Side-chain swaps in a nanobody against a C-type lectin domain

The surface covered by the binder consisted of the target's N-terminal segment, the strand following it and one face of a neighbouring helix. The target was a C-type lectin domain-containing protein from Characiphysae, and the binder was a nanobody. All structures and binding changes here came from a prediction model, and none was measured.

Target: MLPLFFPDKLILINQQLTWWESLTYCRNHHHDLVSVCTEEMQLWVKEVTQNASTEHVWLGLRHDCAQRIWFWVVGSIICYQGWAPGNGTWNEDCSHEKRSGAVQSGGEQKWIELPESQKPRAFICSTYDG

Starting binder: QVQLVESGGGLVQAGGSLRLSCAASGFTDEPVTDGWYRQAPGKEREFVAAIRIGDGNTYYADSVKGRFTISRDNAKNTVYLQMNSLKPEDTAVYYCAVITLRRGPDIVLNFYWGQGTQVTVSS

Structure prediction before any mutation:
Amino acid sequence: MLPLFFPDKLILINQQLTWWESLTYCRNHHHDLVSVCTEEMQLWVKEVTQNASTEHVWLGLRHDCAQRIWFWVVGSIICYQGWAPGNGTWNEDCSHEKRSGAVQSGGEQKWIELPESQKPRAFICSTYDG
Amino acid sequence: QVQLVESGGGLVQAGGSLRLSCAASGFTDEPVTDGWYRQAPGKEREFVAAIRIGDGNTYYADSVKGRFTISRDNAKNTVYLQMNSLKPEDTAVYYCAVITLRRGPDIVLNFYWGQGTQVTVSS
Repeated sequence: MLPLFFPDKLILINQQLTWWESLTYCRNHHHDLVSVCTEEMQLWVKEVTQNASTEHVWLGLRHDCAQRIWFWVVGSIICYQGWAPGNGTWNEDCSHEKRSGAVQSGGEQKWIELPESQKPRAFICSTYDG
Repeated sequence: QVQLVESGGGLVQAGGSLRLSCAASGFTDEPVTDGWYRQAPGKEREFVAAIRIGDGNTYYADSVKGRFTISRDNAKNTVYLQMNSLKPEDTAVYYCAVITLRRGPDIVLNFYWGQGTQVTVSS
């Protein structure tokens, strides 16, 4: 399990896109959808989401049905527990649409699992400088 | 141009105390949080503490909670880290960090880093 590089910027993009569109956007304009591997990175995510245009904000978090695990798209397995109760189980029912992770923009600002092609949402990109 | 100047590092015996300072200037975006991170040889940089400028809320890594205190002098744009009950495990280069926020159609957090100050805790 490799820790993630610490980003130079977190950018909340209020343009509302599906999860896959959001990933493509971040990879074309920045580096990636944000990964949250530490409690302090969760703090920064909370800071940047305070004015999000949607109730939930996409993270770089996705379920892999072949291995039945949640992972960060940068290649890390879950390294910090930020899930809201009842979300993020390793034992997801893979007979339905694939699921991706989002953070609540208000309230407890925990992570929830959502169908990846569902309603477009704001998202957070991260940027790394060497 | 952004400048972060750390001071206060040094050699101290276990159980001792040190106070780090970081003076910050030159930002064009609004500073919203100051922090301290540290990096021991062969390890990744890790979070130590942060203080939010607007409300003064503080956050600490579990490894330093109860021993370290972060504080800020808003008039001087200076953040402090009071380190008490130091342990050999606290040996590291300590980096000041300033987090700025730019608002617009998108919201941008930027992280700025100082050059670091060495803290060595001998047993």

Numbering is sequential along each chain, not by an antibody scheme. Initially, the binder's CDR3 loop paired with the target's strand from Asp8 to Leu12, while CDR1, CDR2 and framework residues met the helix around target Trp44. Each step was made on, and compared with, the incumbent, the best design so far.

Step 1 was Asp106Leu/Leu109Tyr, and the model output was greatly impaired binding. In CDR3, Leu106 lost the aspartate's hydrogen bond to the backbone of target Asn14. Tyr109 bonded to target Asn51 but gave up leucine's packing against Leu10, Trp44 and Glu47. Either swap could have been responsible, and neither was kept.

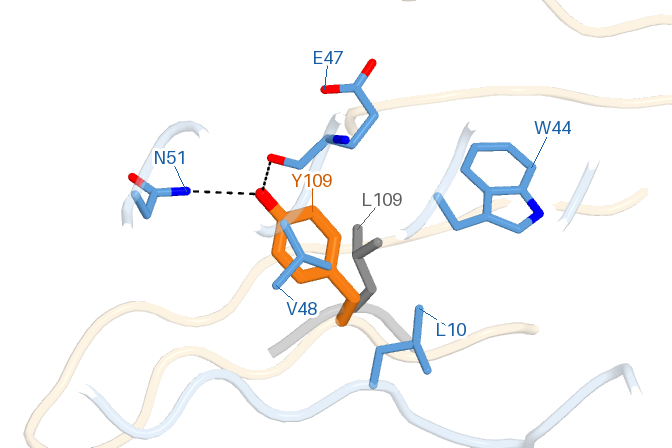
Leu109Tyr near target Trp44, Glu47 and Asn51, with the old side chain gray, the new one orange and target residues blue. In every panel, a dashed line is a polar contact in that particular model; some don't hold up in repeat predictions, and the text doesn't count them.

Step 2, Phe111Ser, probably left the binder holding on far less tightly. This CDR3 ring had rested against target Phe6, Asp8 and Trp44, and without it the model could not place the binder reliably. Serine was presumably too small and polar to fill the space. The incumbent stayed.

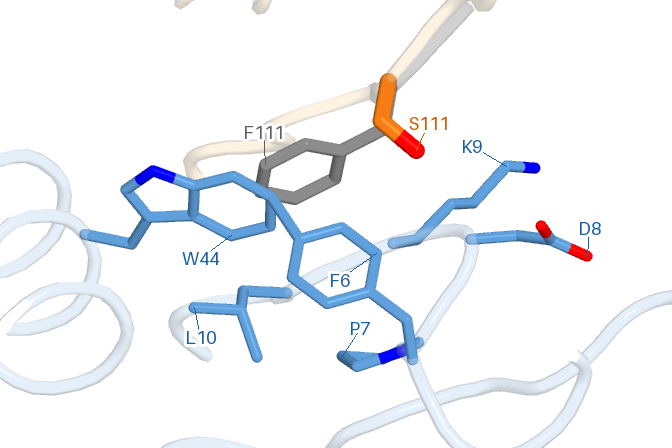
Phe111Ser near target Phe6, Asp8 and Trp44.

In step 3, the model said Ile99Glu/Asp106Glu severely weakened the interface, and the pair was dropped. No dependable complex emerged. Binder Ile99 had touched target Trp44, where a charge may have been costly, and the longer Glu106 may have missed the bond to target Asn14.

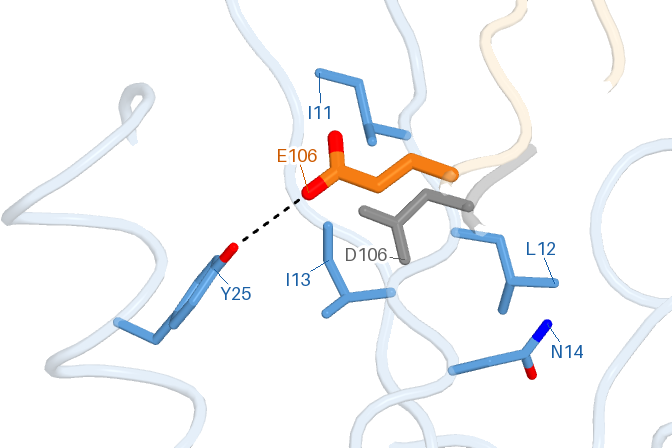
Asp106Glu near target Ile13 and Asn14.

For step 4's Tyr59Trp/Ile99Leu variant, binding probably improved, and it became the incumbent. Binder position 59 in CDR2 still met target Leu43, and position 99 still met Trp44, while binder Leu109 lost touch with Glu47. A snugger hydrophobic fit was possible, but the contacts did not explain the gain.

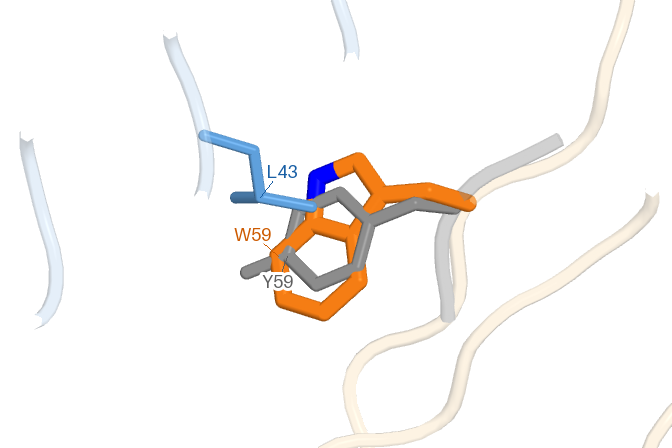
Tyr59Trp beside target Leu43.

In step 5, Asp106Arg/Leu109Phe sharply lowered predicted binding and was discarded. The binder's placement became uncertain. One swap reversed the charge beside target Asn14, and the other put a rigid ring where leucine had fitted among target Leu10, Trp44 and Val48. Their effects could not be separated.

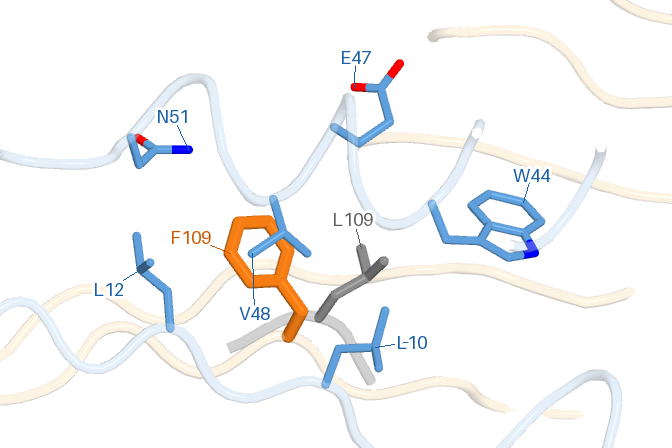
Leu109Phe near target Leu10, Trp44 and Val48.

Step 6 was Pro31Val/Arg52His, and the model output was essentially unaltered binding, so the incumbent stayed. Binder position 31 had no lasting target contact either way. His52 replaced the salt bridge to target Glu47 with a hydrogen bond, and binder Val32 gained contact with Glu47, suggesting that the salt bridge was replaceable here.

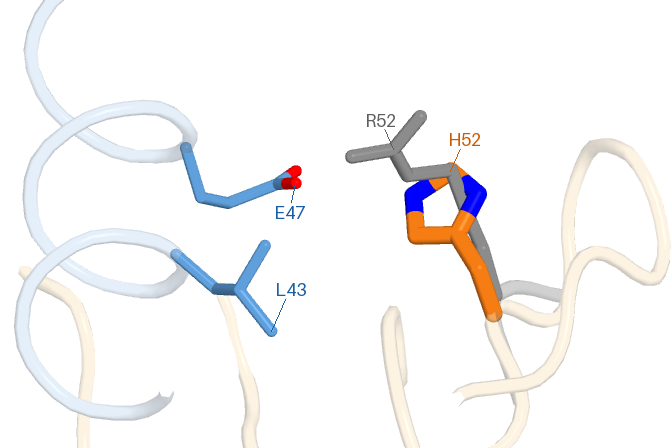
Arg52His near target Leu43 and Glu47.

Step 7, Asn110Arg, probably left the binder gripping more tightly, and it was carried forward. Both side chains lay against target Lys9. Arginine brought a like charge close, so charge attraction to that lysine could not explain the gain, but its longer stem may have packed better.

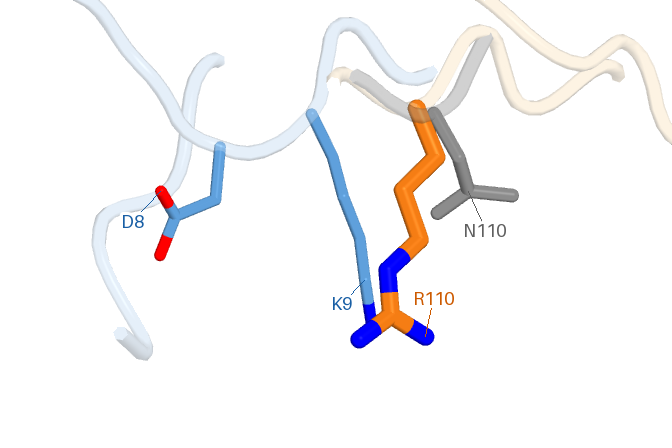
Asn110Arg beside target Asp8 and Lys9.

In step 8, the model said Pro105Arg/Ile107Arg/Leu109Thr/Arg110Tyr greatly weakened the interface, and it was set aside. The binder docked differently, with Arg107 forming a salt bridge to target Asp32 and Thr109 touching Phe71. The backbone pairing with target Leu10 and Leu12 vanished, perhaps because the hydrophobic side chains supporting it had become polar.

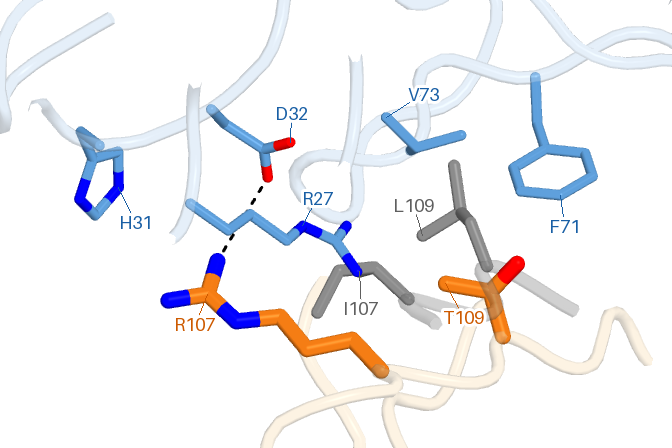
Ile107Arg/Leu109Thr near target Arg27, Asp32 and Phe71, with the old binder laid onto the new pose.

For step 9's Leu99Gln/Leu109Phe variant, binding probably deteriorated badly, and the incumbent stayed. The model found no convincing arrangement. Both leucines had touched target Trp44, so polarity at 99, bulk at 109 or both may have disturbed that packing.

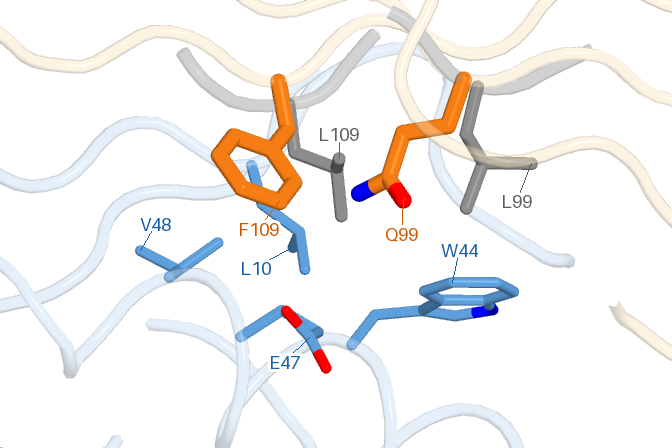
Leu99Gln/Leu109Phe near target Leu10, Trp44 and Val48.

In step 10, Asn57Ser/Arg110Asn lowered predicted binding and was not kept. Binder position 57 made no steady contact before or after. Asn110 still touched target Lys9, but binder Leu109 lost Val48. Since this undid step 7, position 110 was the likelier cause.

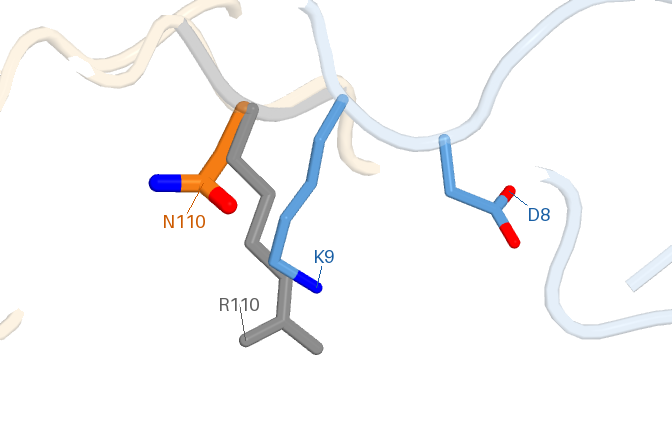
Arg110Asn beside target Asp8 and Lys9.

Step 11 was Glu30Lys/Thr33Trp/Trp59Tyr/Leu109Tyr, and the model output was improved binding, making it the incumbent. In CDR1, Thr33 had touched only target Trp44, whereas Trp33 spread across Leu43, Trp44 and Glu47 and hydrogen-bonded to Glu47. Tyr109 left Trp44 but lay against target Leu10, Glu47 and Val48, bonding to Glu47 and Asn51. Binder Lys30 made no stable contact, and Tyr59 retained target Leu43.

Rings bearing polar groups seemed to suit this partly hydrophobic, partly polar helix face, although no single swap could be credited. Tyr109 had also appeared in step 1, so its value may have depended on the accompanying residues.

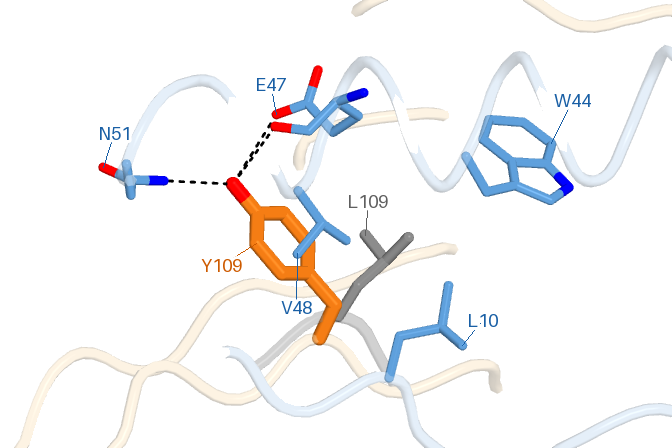
Leu109Tyr among target Leu10, Glu47, Val48 and Asn51.

Step 12, Asp106Ile/Ile107Val/Tyr109Ile/Phe111His, probably left the binder attached much less tightly, and it was dropped. Ile106 lost target Ile11, while Val107 stayed paired with Leu12. Ile109 could not make tyrosine's hydrogen bonds to target Glu47 and Asn51. His111 bonded to target Trp44 but lost Phe6, Leu10 and the backbone link to Asp8, plausibly loosening that end of the strand.

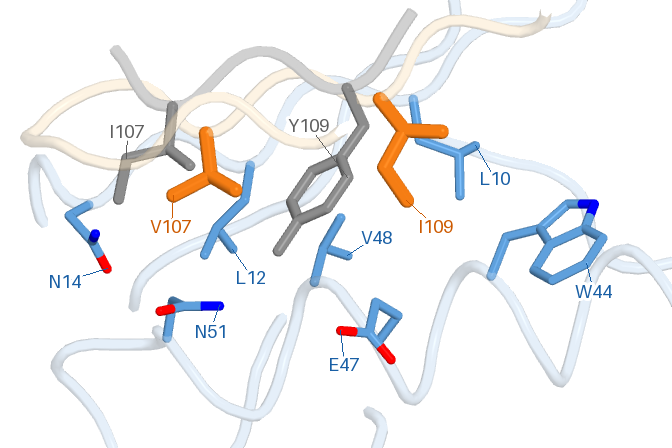
Ile107Val/Tyr109Ile near target Leu12, Glu47, Val48 and Asn51.

In step 13, the model said Phe111Met weakened the interface, so phenylalanine stayed. Methionine preserved the backbone bond to target Asp8 and contact with Trp44, but not the packing against Phe6 and Leu10. The loss was milder than with serine, suggesting that hydrophobic bulk helped and a ring fitted better still.

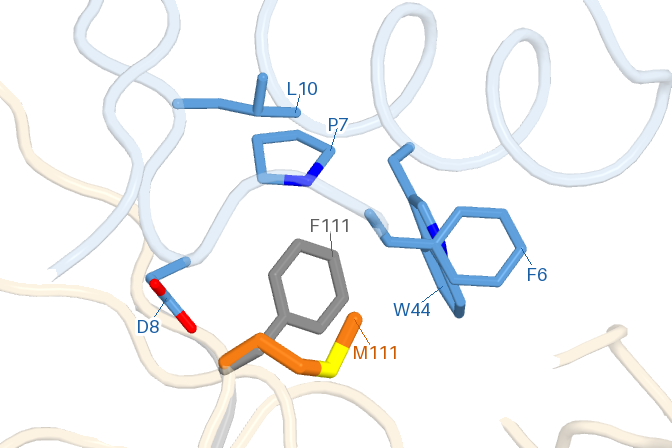
Phe111Met near target Phe6, Leu10 and Trp44.

For step 14's Tyr109Arg variant, binding probably deteriorated steeply, and the incumbent stayed. The model could not settle on a complex. Although target Glu47 offered an opposite charge nearby, arginine was apparently a poor substitute for a ring lying against Leu10 and Val48.

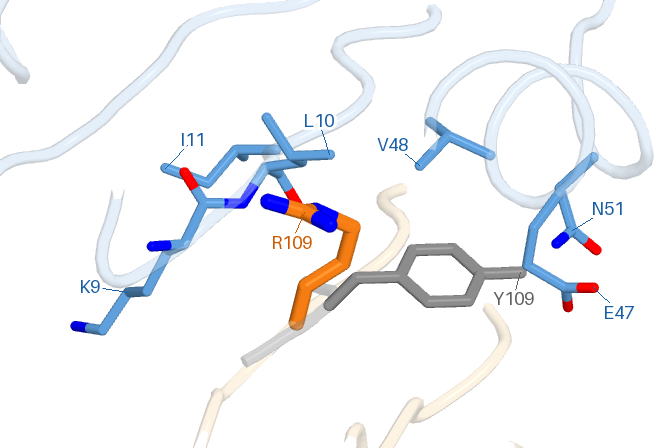
Tyr109Arg, laid onto the earlier design's pose, near target Leu10, Glu47 and Val48.

In step 15, Arg110Gln kept predicted binding about steady and was not adopted. Glutamine still lay against target Lys9, though binder Tyr109 lost its packing with Leu10. Given asparagine's poorer showing, length seemed to matter more than charge at 110.

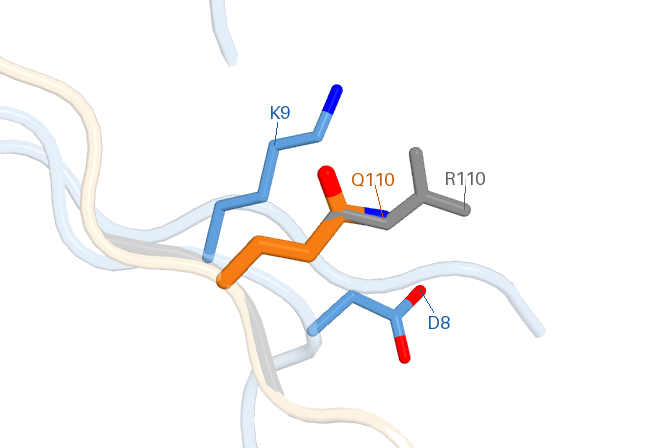
Arg110Gln beside target Asp8 and Lys9.

Step 16 was Trp33Phe/Arg52His/Tyr109Leu/Arg110Asn, and the model output was impaired binding, so the incumbent stayed. Phe33 covered the same helix residues as tryptophan but could not bond to target Glu47, and His52 only grazed Glu47. Leu109 regained target Trp44 while losing the bonds to Glu47 and Asn51. These polar losses, or the shorter Asn110 against target Lys9, could have explained the decline.

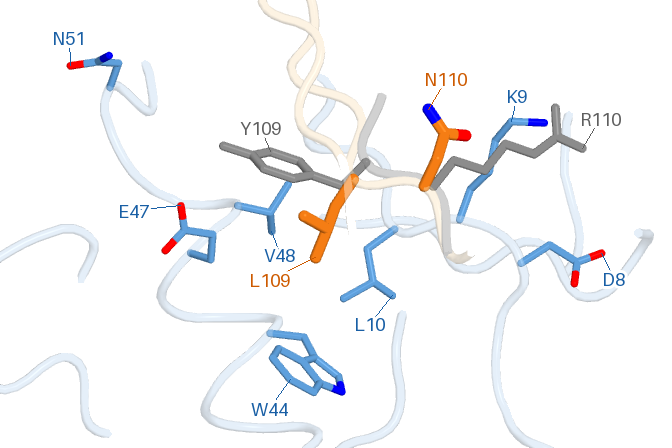
Tyr109Leu/Arg110Asn near target Lys9, Trp44, Glu47 and Asn51.

The best design was the one from step 11, carrying Glu30Lys/Thr33Trp/Ile99Leu/Leu109Tyr/Asn110Arg relative to the start. It was predicted to bind far better than the starting nanobody, with a confidently modelled interface.

Final binder: QVQLVESGGGLVQAGGSLRLSCAASGFTDKPVWDGWYRQAPGKEREFVAAIRIGDGNTYYADSVKGRFTISRDNAKNTVYLQMNSLKPEDTAVYYCAVLTLRRGPDIVYRFYWGQGTQVTVSS

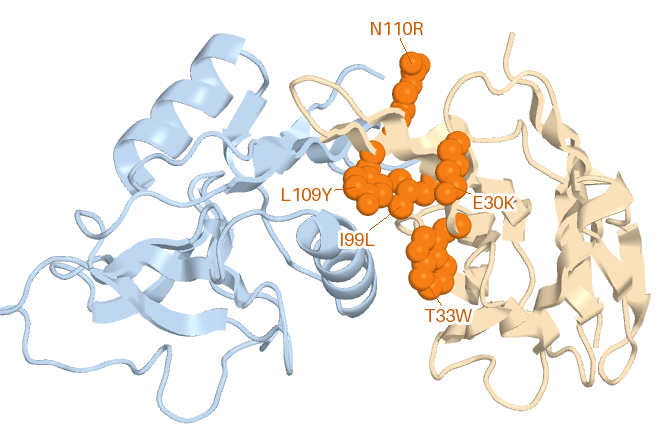
The final complex, with the target pale blue, the binder pale orange and side chains differing from the start as orange spheres.

The predictions favored a CDR3 whose backbone at 107, 109 and 111 paired with target Leu12, Leu10 and Asp8. The clearest side-chain preferences were phenylalanine at binder 111, against target Phe6, Leu10 and Trp44, and a long polar residue at 110, against Lys9. Combined swaps also pointed to hydrophobic residues at binder 99 and 107, an aromatic at 59, and Trp33 with Tyr109 to cover the helix while bonding to target Glu47 and Asn51.

The predictions argued against a small or non-aromatic residue at binder 111 and arginine at 109. Phenylalanine at 109, polar residues at 99 and replacements of Asp106 also fared poorly in the model, but only alongside other swaps, so those warnings were less certain.